# Mutations in a minibinder against a bacterial secondary thiamine-phosphate synthase enzyme

The target was a bacterial secondary thiamine-phosphate synthase enzyme.

Target sequence: MKARTHYLWFNTKRRQEIIDITDEVSKQVEASEVREGLVLVSAMHISASVFVNDHESGLWDDILKWLLDFGPWQRVFYGEWDGQRKKRVIIKVLGE

Starting binder sequence: GFEEEEEEEENAEEEIEEFLRILERAEGSGKAVVARFRRKGDAPPFEELSVEEARRILERLLQ

Predicted structure:
């Protein structure tokens, strides 16, 4: 079994902000050399979140296009709810 | 933006236990996502798991 831990540090300019971190999560999965396994992405403060969303709700005229293509559009977001201070996200990857 | 920091851990049992600890602490709070991946890919075709599903997998790895 292989394991990797990586930290992201955020200090957002706005008090509330949503940041797409999908590329960083993918980068860490690739860097772990794990071919299949689990990934955990966790905010480490009560006033921050990590969540998955397919698209911004205002762009759902692409829903029909998405269904026809069957492509994944899932993105991972960091949600800042009381920003302008340093906060941490942990990324853990483990598997084979 | 963000800044990056890396930490390597070598004990598999300790890694699994820490993963579980964080996952259980985040349960129901919207602070964390856990997902399964089954292949190397350019985009994350991640299968999001419930905390319960992830716990079952992790507990089997500890046996």

Every structure and effect on binding reported here came from computation, not experiment.

1. Against the template (the best design so far, here the starting binder), E6->L + V34->I + R38->K lost on predicted affinity. Binder position 6 made no lasting contact in either form, and position 34 still only grazed target V39 and L40. On the binder's first strand, K38 settled against target E36, which the arginine had only brushed, while binder K31 stopped resting against target A43. These small shifts did not single out a cause.

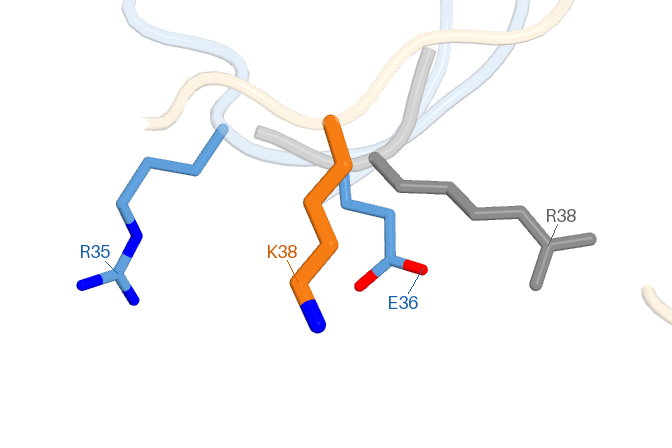
R38->K beside target R35 and E36, with the old side chain gray, the new one orange and target residues blue. The close-ups each come from a single predicted structure, whose polar contacts are dashed; a bond that most other predictions lack is treated as absent in the text.

2. Introduced into the template, E7->L produced no net change in modelled binding. Neither glutamate nor leucine at this position in the binder's first helix engaged the target steadily, which probably explained why removing the charge mattered little. The mutation was not kept.

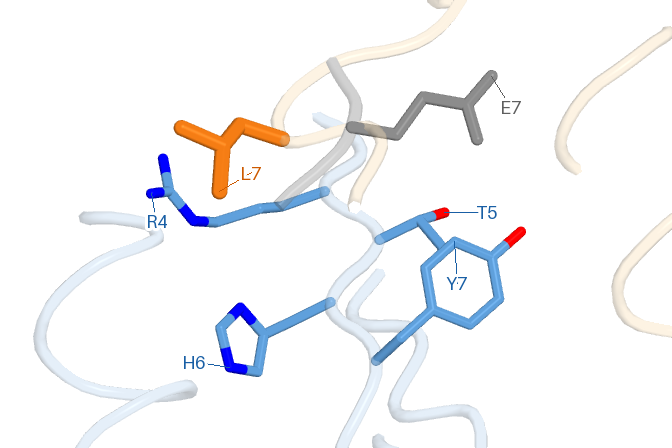
E7->L with target R4, T5, H6 and Y7.

3. With E5->D + F19->Y + L58->Q, predicted affinity fell far below that of the template. Binder E5 had made no stable contact, but F19 in the first helix had lain against target L38, V39, L40, K92 and L94, and binder L58 in the second helix against target L38. The mutant could not be placed reliably on the target, so its contacts were unknown. Adding polar groups over a largely hydrophobic patch was a plausible cause, although this design could not separate the mutations.

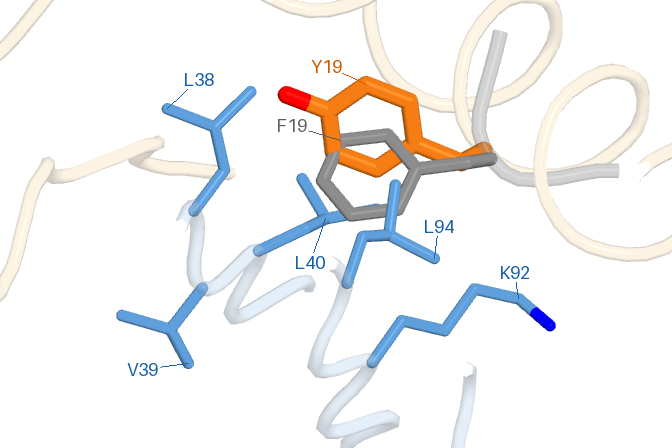
F19->Y with target L38, V39, L40, K92 and L94.

4. F19->Y alone greatly weakened computed affinity for the target. The tyrosine kept contact with target L40, K92 and L94 and formed a hydrogen bond to the K92 backbone, but gave up target L38 and V39. Binder K31 also eased away from target A43. The new bond apparently did not repay the lost nonpolar contact and the cost of taking a hydroxyl out of water. The starting binder remained the template.

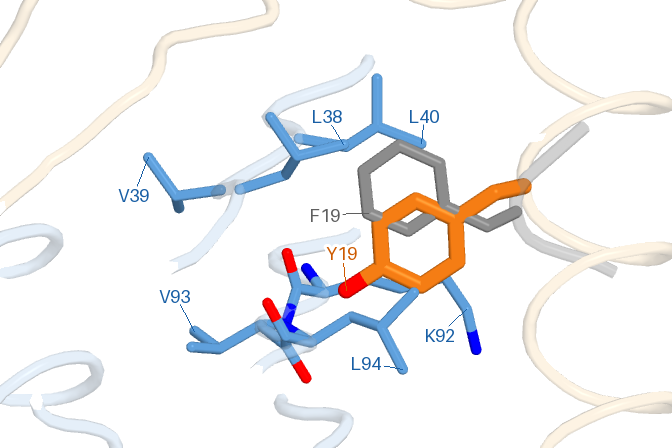
F19->Y among target L38, V39, L40, K92, V93 and L94.

5. The predicted effect of K40->R was that binding became neither stronger nor weaker, and the template stood. Neither basic side chain at this first-strand position held on to the target. Elsewhere, binder P45 met target W73, and binder K31 no longer leaned on target A43, suggesting that the latter contact was not decisive.

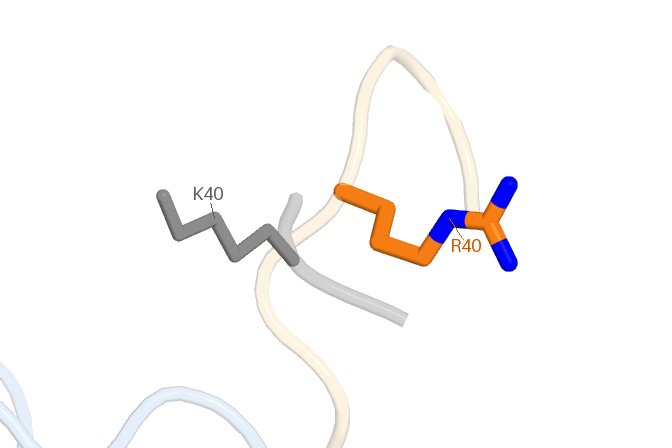
K40->R, with the old binder laid onto the new pose and no target residue near enough to draw.

6. K31->R had a favorable effect on computed binding. In the loop leading into the binder's first strand, the lysine had rested against target A43 and shared a backbone hydrogen bond with it. Arginine preserved only the hydrogen bond and gained no steady partner, so the contacts did not explain the improvement. This design became the template.

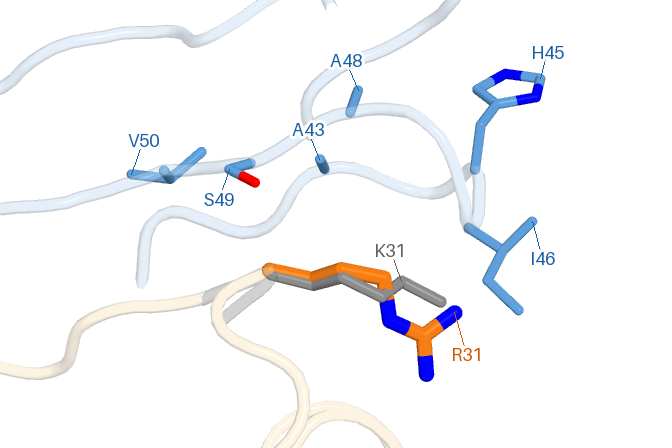
K31->R near target A43, H45, I46, A48, S49 and V50.

7. Against the new template, L23->M + R39->M + P45->R won on predicted affinity. In the binder's first helix, the flexible M23 lay against target L40, which leucine had scarcely reached. Binder M39 preserved the arginine's contacts with target E30 and R35, including the backbone hydrogen bond to R35, while removing a positive charge beside that basic residue. On the second strand, binder R45 skimmed target F70, where proline had had no partner, and binder P44 gained contact with target S26 and V29. Any of these changes might have helped, and all three mutations were carried into the template.

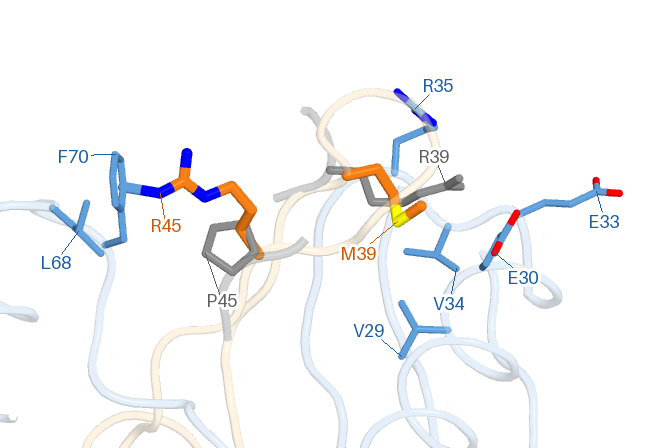
R39->M and P45->R with target V29, E30, R35 and F70 among the residues drawn.

8. Introduced into the template, E7->L + V33->A + F37->A produced no net change in predicted binding and was set aside. Binder position 7 stayed out of contact. On the first strand, A33 lost the valine's contacts with target V50, F51, V52 and W73, and binder A37 retained only target V29 from the broad surface that phenylalanine had covered. The backbone hydrogen bonds to target V41 and G37 survived, however, and binder R31 gained contact with target H45 and I46. Strand pairing and this adjustment of the loop may have cushioned the loss of bulk.

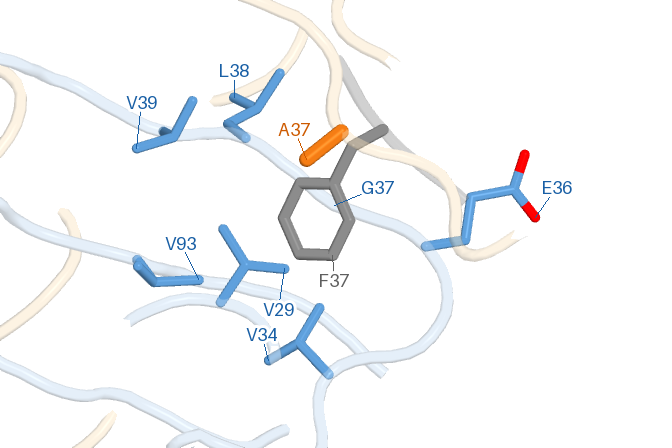
F37->A with target V29, V34, E36, G37, L38, V39 and V93.

9. With E18->D + A35->V + L58->K, modelled affinity was sharply diminished versus the template. Binder D18 in the first helix added a salt bridge to target K92, and binder V35 on the first strand added nonpolar contact with target V39. Binder K58, however, lost the leucine's hold on target L38, and the first helix's contacts shifted, with I16 moving from target M1 to L94. A charge at the hydrophobic position 58 was a likely culprit, though the combination could not establish that.

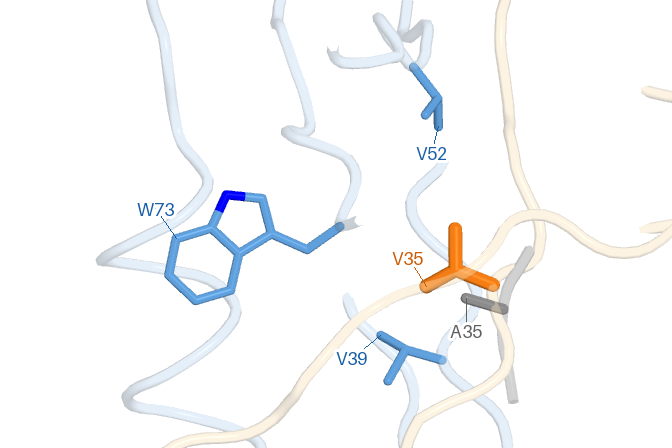
A35->V with target V39, V52 and W73.

10. A35->M + D42->K + P44->A left predicted affinity as it was. Binder A35 had touched target W73, whereas methionine reached target V39, V52 and V76 and kept the backbone bond to V39. In the loop between the binder's strands, K42 drew closer to target E30, but binder A44 largely surrendered the proline's contact with target S26 and V29. Gains and losses may have cancelled, or each may have been small. The template was unchanged.

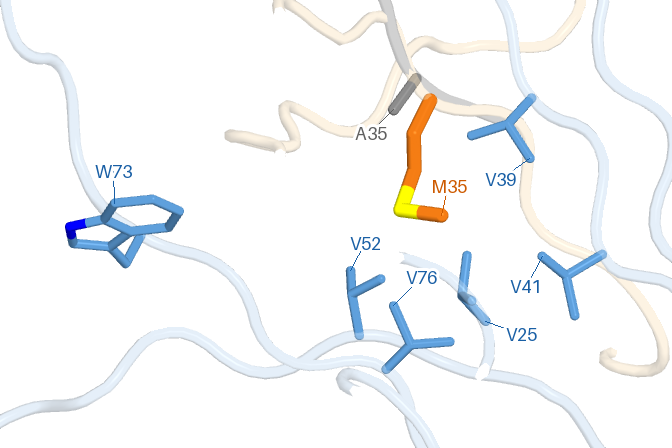
A35->M among target V25, V39, V41, V52, W73 and V76.

11. The expected effect of A35->L + D42->K + P44->A was neither stronger nor weaker binding, and it too was left behind. Binder K42 and A44 behaved as in the preceding design, while the branched leucine lay against target V39 without reaching V52 or V76. The similar outcomes suggested that extending farther into this group of target valines earned little.

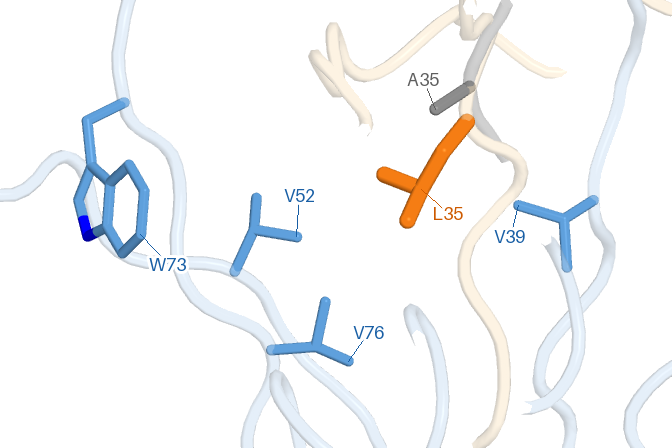
A35->L with target V39, V52, W73 and V76.

12. L58->K alone had a strongly unfavorable effect on computed binding. Leucine had sat against target L38, which lysine only grazed. As in design 9, binder I16 moved from target M1 to L94 and binder M23 left target L40. A new salt bridge between binder R36 and target E36 did not compensate. This mutation was thus enough to cause a large predicted loss, probably because the surface around target L38 needed a nonpolar partner to keep the binder's helices seated.

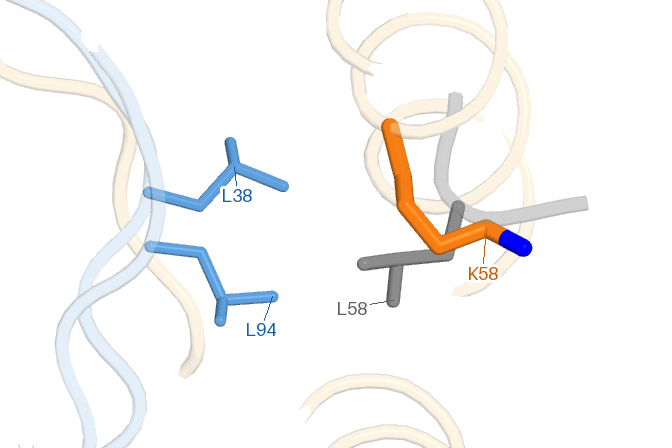
L58->K beside target L38 and L94.

13. With A35->M alone, the template's predicted affinity was retained. Methionine again exchanged the alanine's contact with target W73 for target V39 and V76, and the backbone hydrogen bond persisted. Binder R31 reached target I46 and binder F46 reached target V25, while binder M23 lost target L40. The site seemed to have room for a larger hydrophobic residue without rewarding it, so alanine stayed.

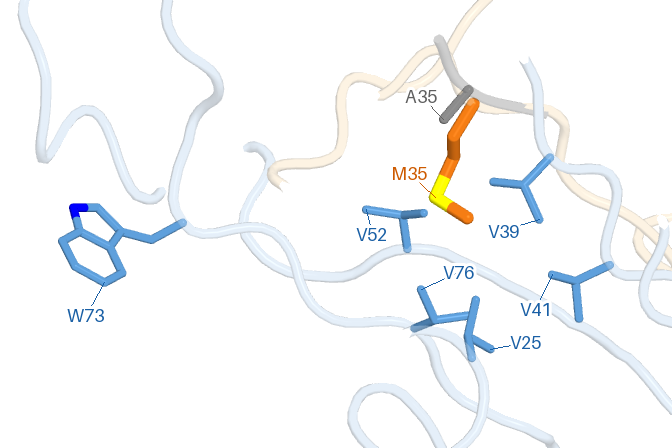
A35->M with target V25, V39, V41, V52, W73 and V76.

14. A43->R left modelled affinity unchanged and was not adopted. Alanine on the binder's second strand had had no regular partner, and arginine made only glancing contact with target E30, which binder M39 ceased to touch. The opposite charges formed no salt bridge, consistent with a peripheral position of little influence.

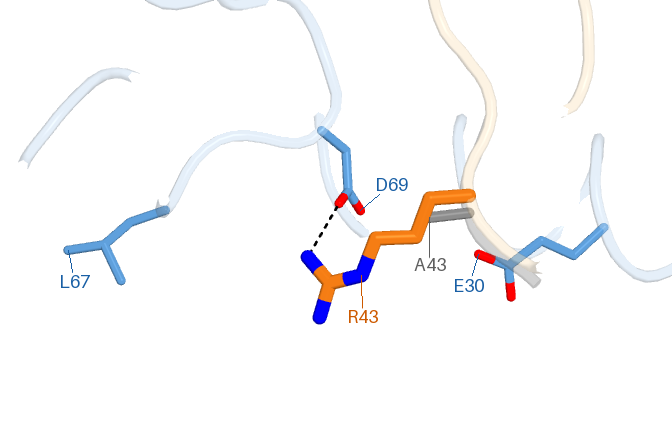
A43->R with target E30, L67 and D69.

15. R45->M was predicted to make binding neither stronger nor weaker, and the template kept its arginine. That residue had only brushed target F70, and methionine made no sustained contact. The gain in design 7 therefore probably did not depend on the arginine side chain itself, although removal of the proline could still have contributed.

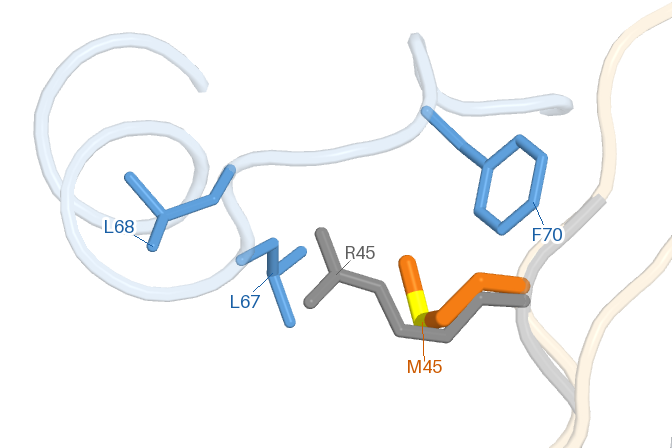
R45->M with target L67, L68 and F70.

16. The computed effect of F46->Y on binding was null, and phenylalanine stayed. On the binder's second strand, tyrosine preserved the ring's contacts with target V29, V39 and W73 and added a hydrogen bond to target S26. In contrast to binder position 19, this site accepted a hydroxyl without losing nonpolar contact. The bond may simply have replaced an equivalent one with water.

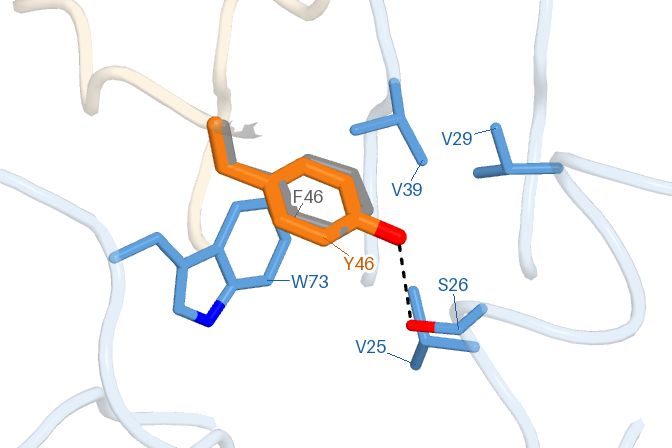
F46->Y among target V25, S26, V29, V39 and W73.

17. Against the template, A35->M + F37->A + L58->I tied on predicted affinity and was not carried forward. Binder A37 lost all of the ring's contacts but kept its backbone bond to target G37, while binder M35 touched target V39 and V76. Binder I58 maintained the contact with target L38 that lysine had failed to hold. The result fitted a need for hydrophobic character at binder position 58, and again suggested that the ring at 37 could be spared, at least alongside these mutations.

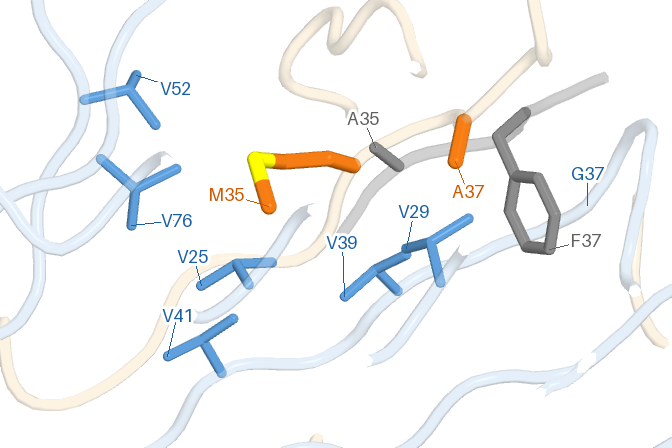
F37->A and A35->M with target V25, V29, G37, V39, V41, V52 and V76.

18. Introduced into the template, R36->H produced no net change in expected binding and was not retained. Arginine on the binder's first strand had only skimmed target G37 and L38. Histidine lay against target E36 and L38 and hydrogen-bonded to E36, while binder M39 lost target E30. The added polar contact may have been worth no more than the solvation and contact it displaced.

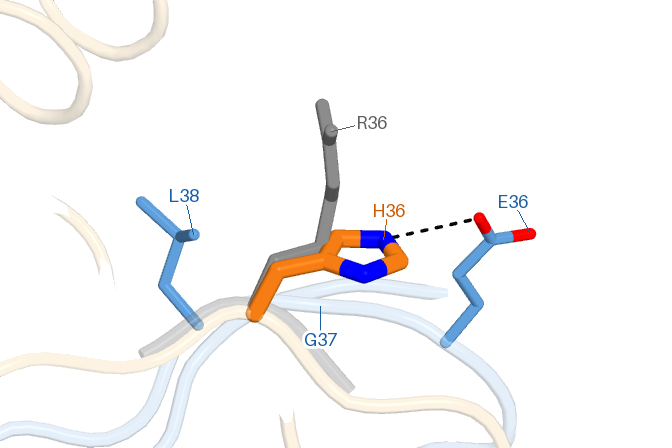
R36->H beside target E36, G37 and L38.

The best design overall was design 7, which carried K31->R together with L23->M + R39->M + P45->R. It was predicted to bind far better than the starting binder, and its interface was modelled with confidence.

Final binder sequence: GFEEEEEEEENAEEEIEEFLRIMERAEGSGRAVVARFRMKGDAPRFEELSVEEARRILERLLQ

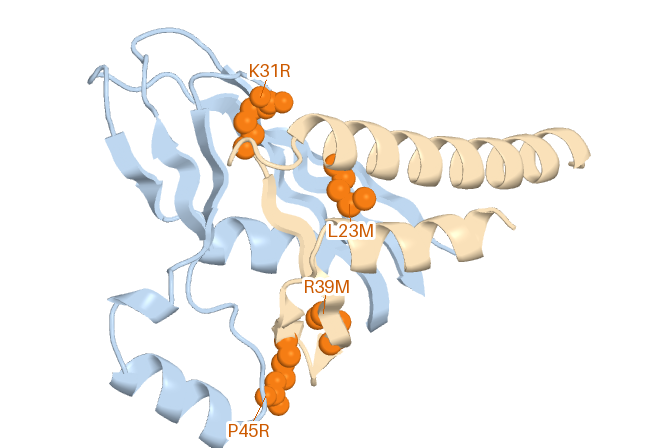
The whole final complex, with the target pale blue, the binder pale orange and the side chains that differ from the start as orange spheres.

The predictions favored a binder that paired a strand with the target and covered the adjoining hydrophobic surface with helices. Backbone hydrogen bonds joined binder positions 30, 31, 33, 35, 37 and 39 to target V50, A43, V41, V39, G37 and R35, respectively. Side chains along this strand were fairly forgiving: position 35 accepted alanine, leucine or methionine, and alanine at 33 and 37 was tolerated in combinations. Binder position 46 accepted phenylalanine or tyrosine against target V29, V39 and W73.

The clearest preferences lay over target L38, L40 and L94, where the predictions favored phenylalanine at binder position 19 and an aliphatic residue, leucine or isoleucine, at 58. They also favored arginine at binder position 31 and the combination of methionines at 23 and 39 with replacement of proline 45. The mutations most clearly to avoid were tyrosine at 19 and lysine at 58, with glutamine at 58 suspect but never tested alone. Extra hydrogen bonds and peripheral charges generally brought no predicted gain, and new polar contacts did not make up for disturbing that hydrophobic patch.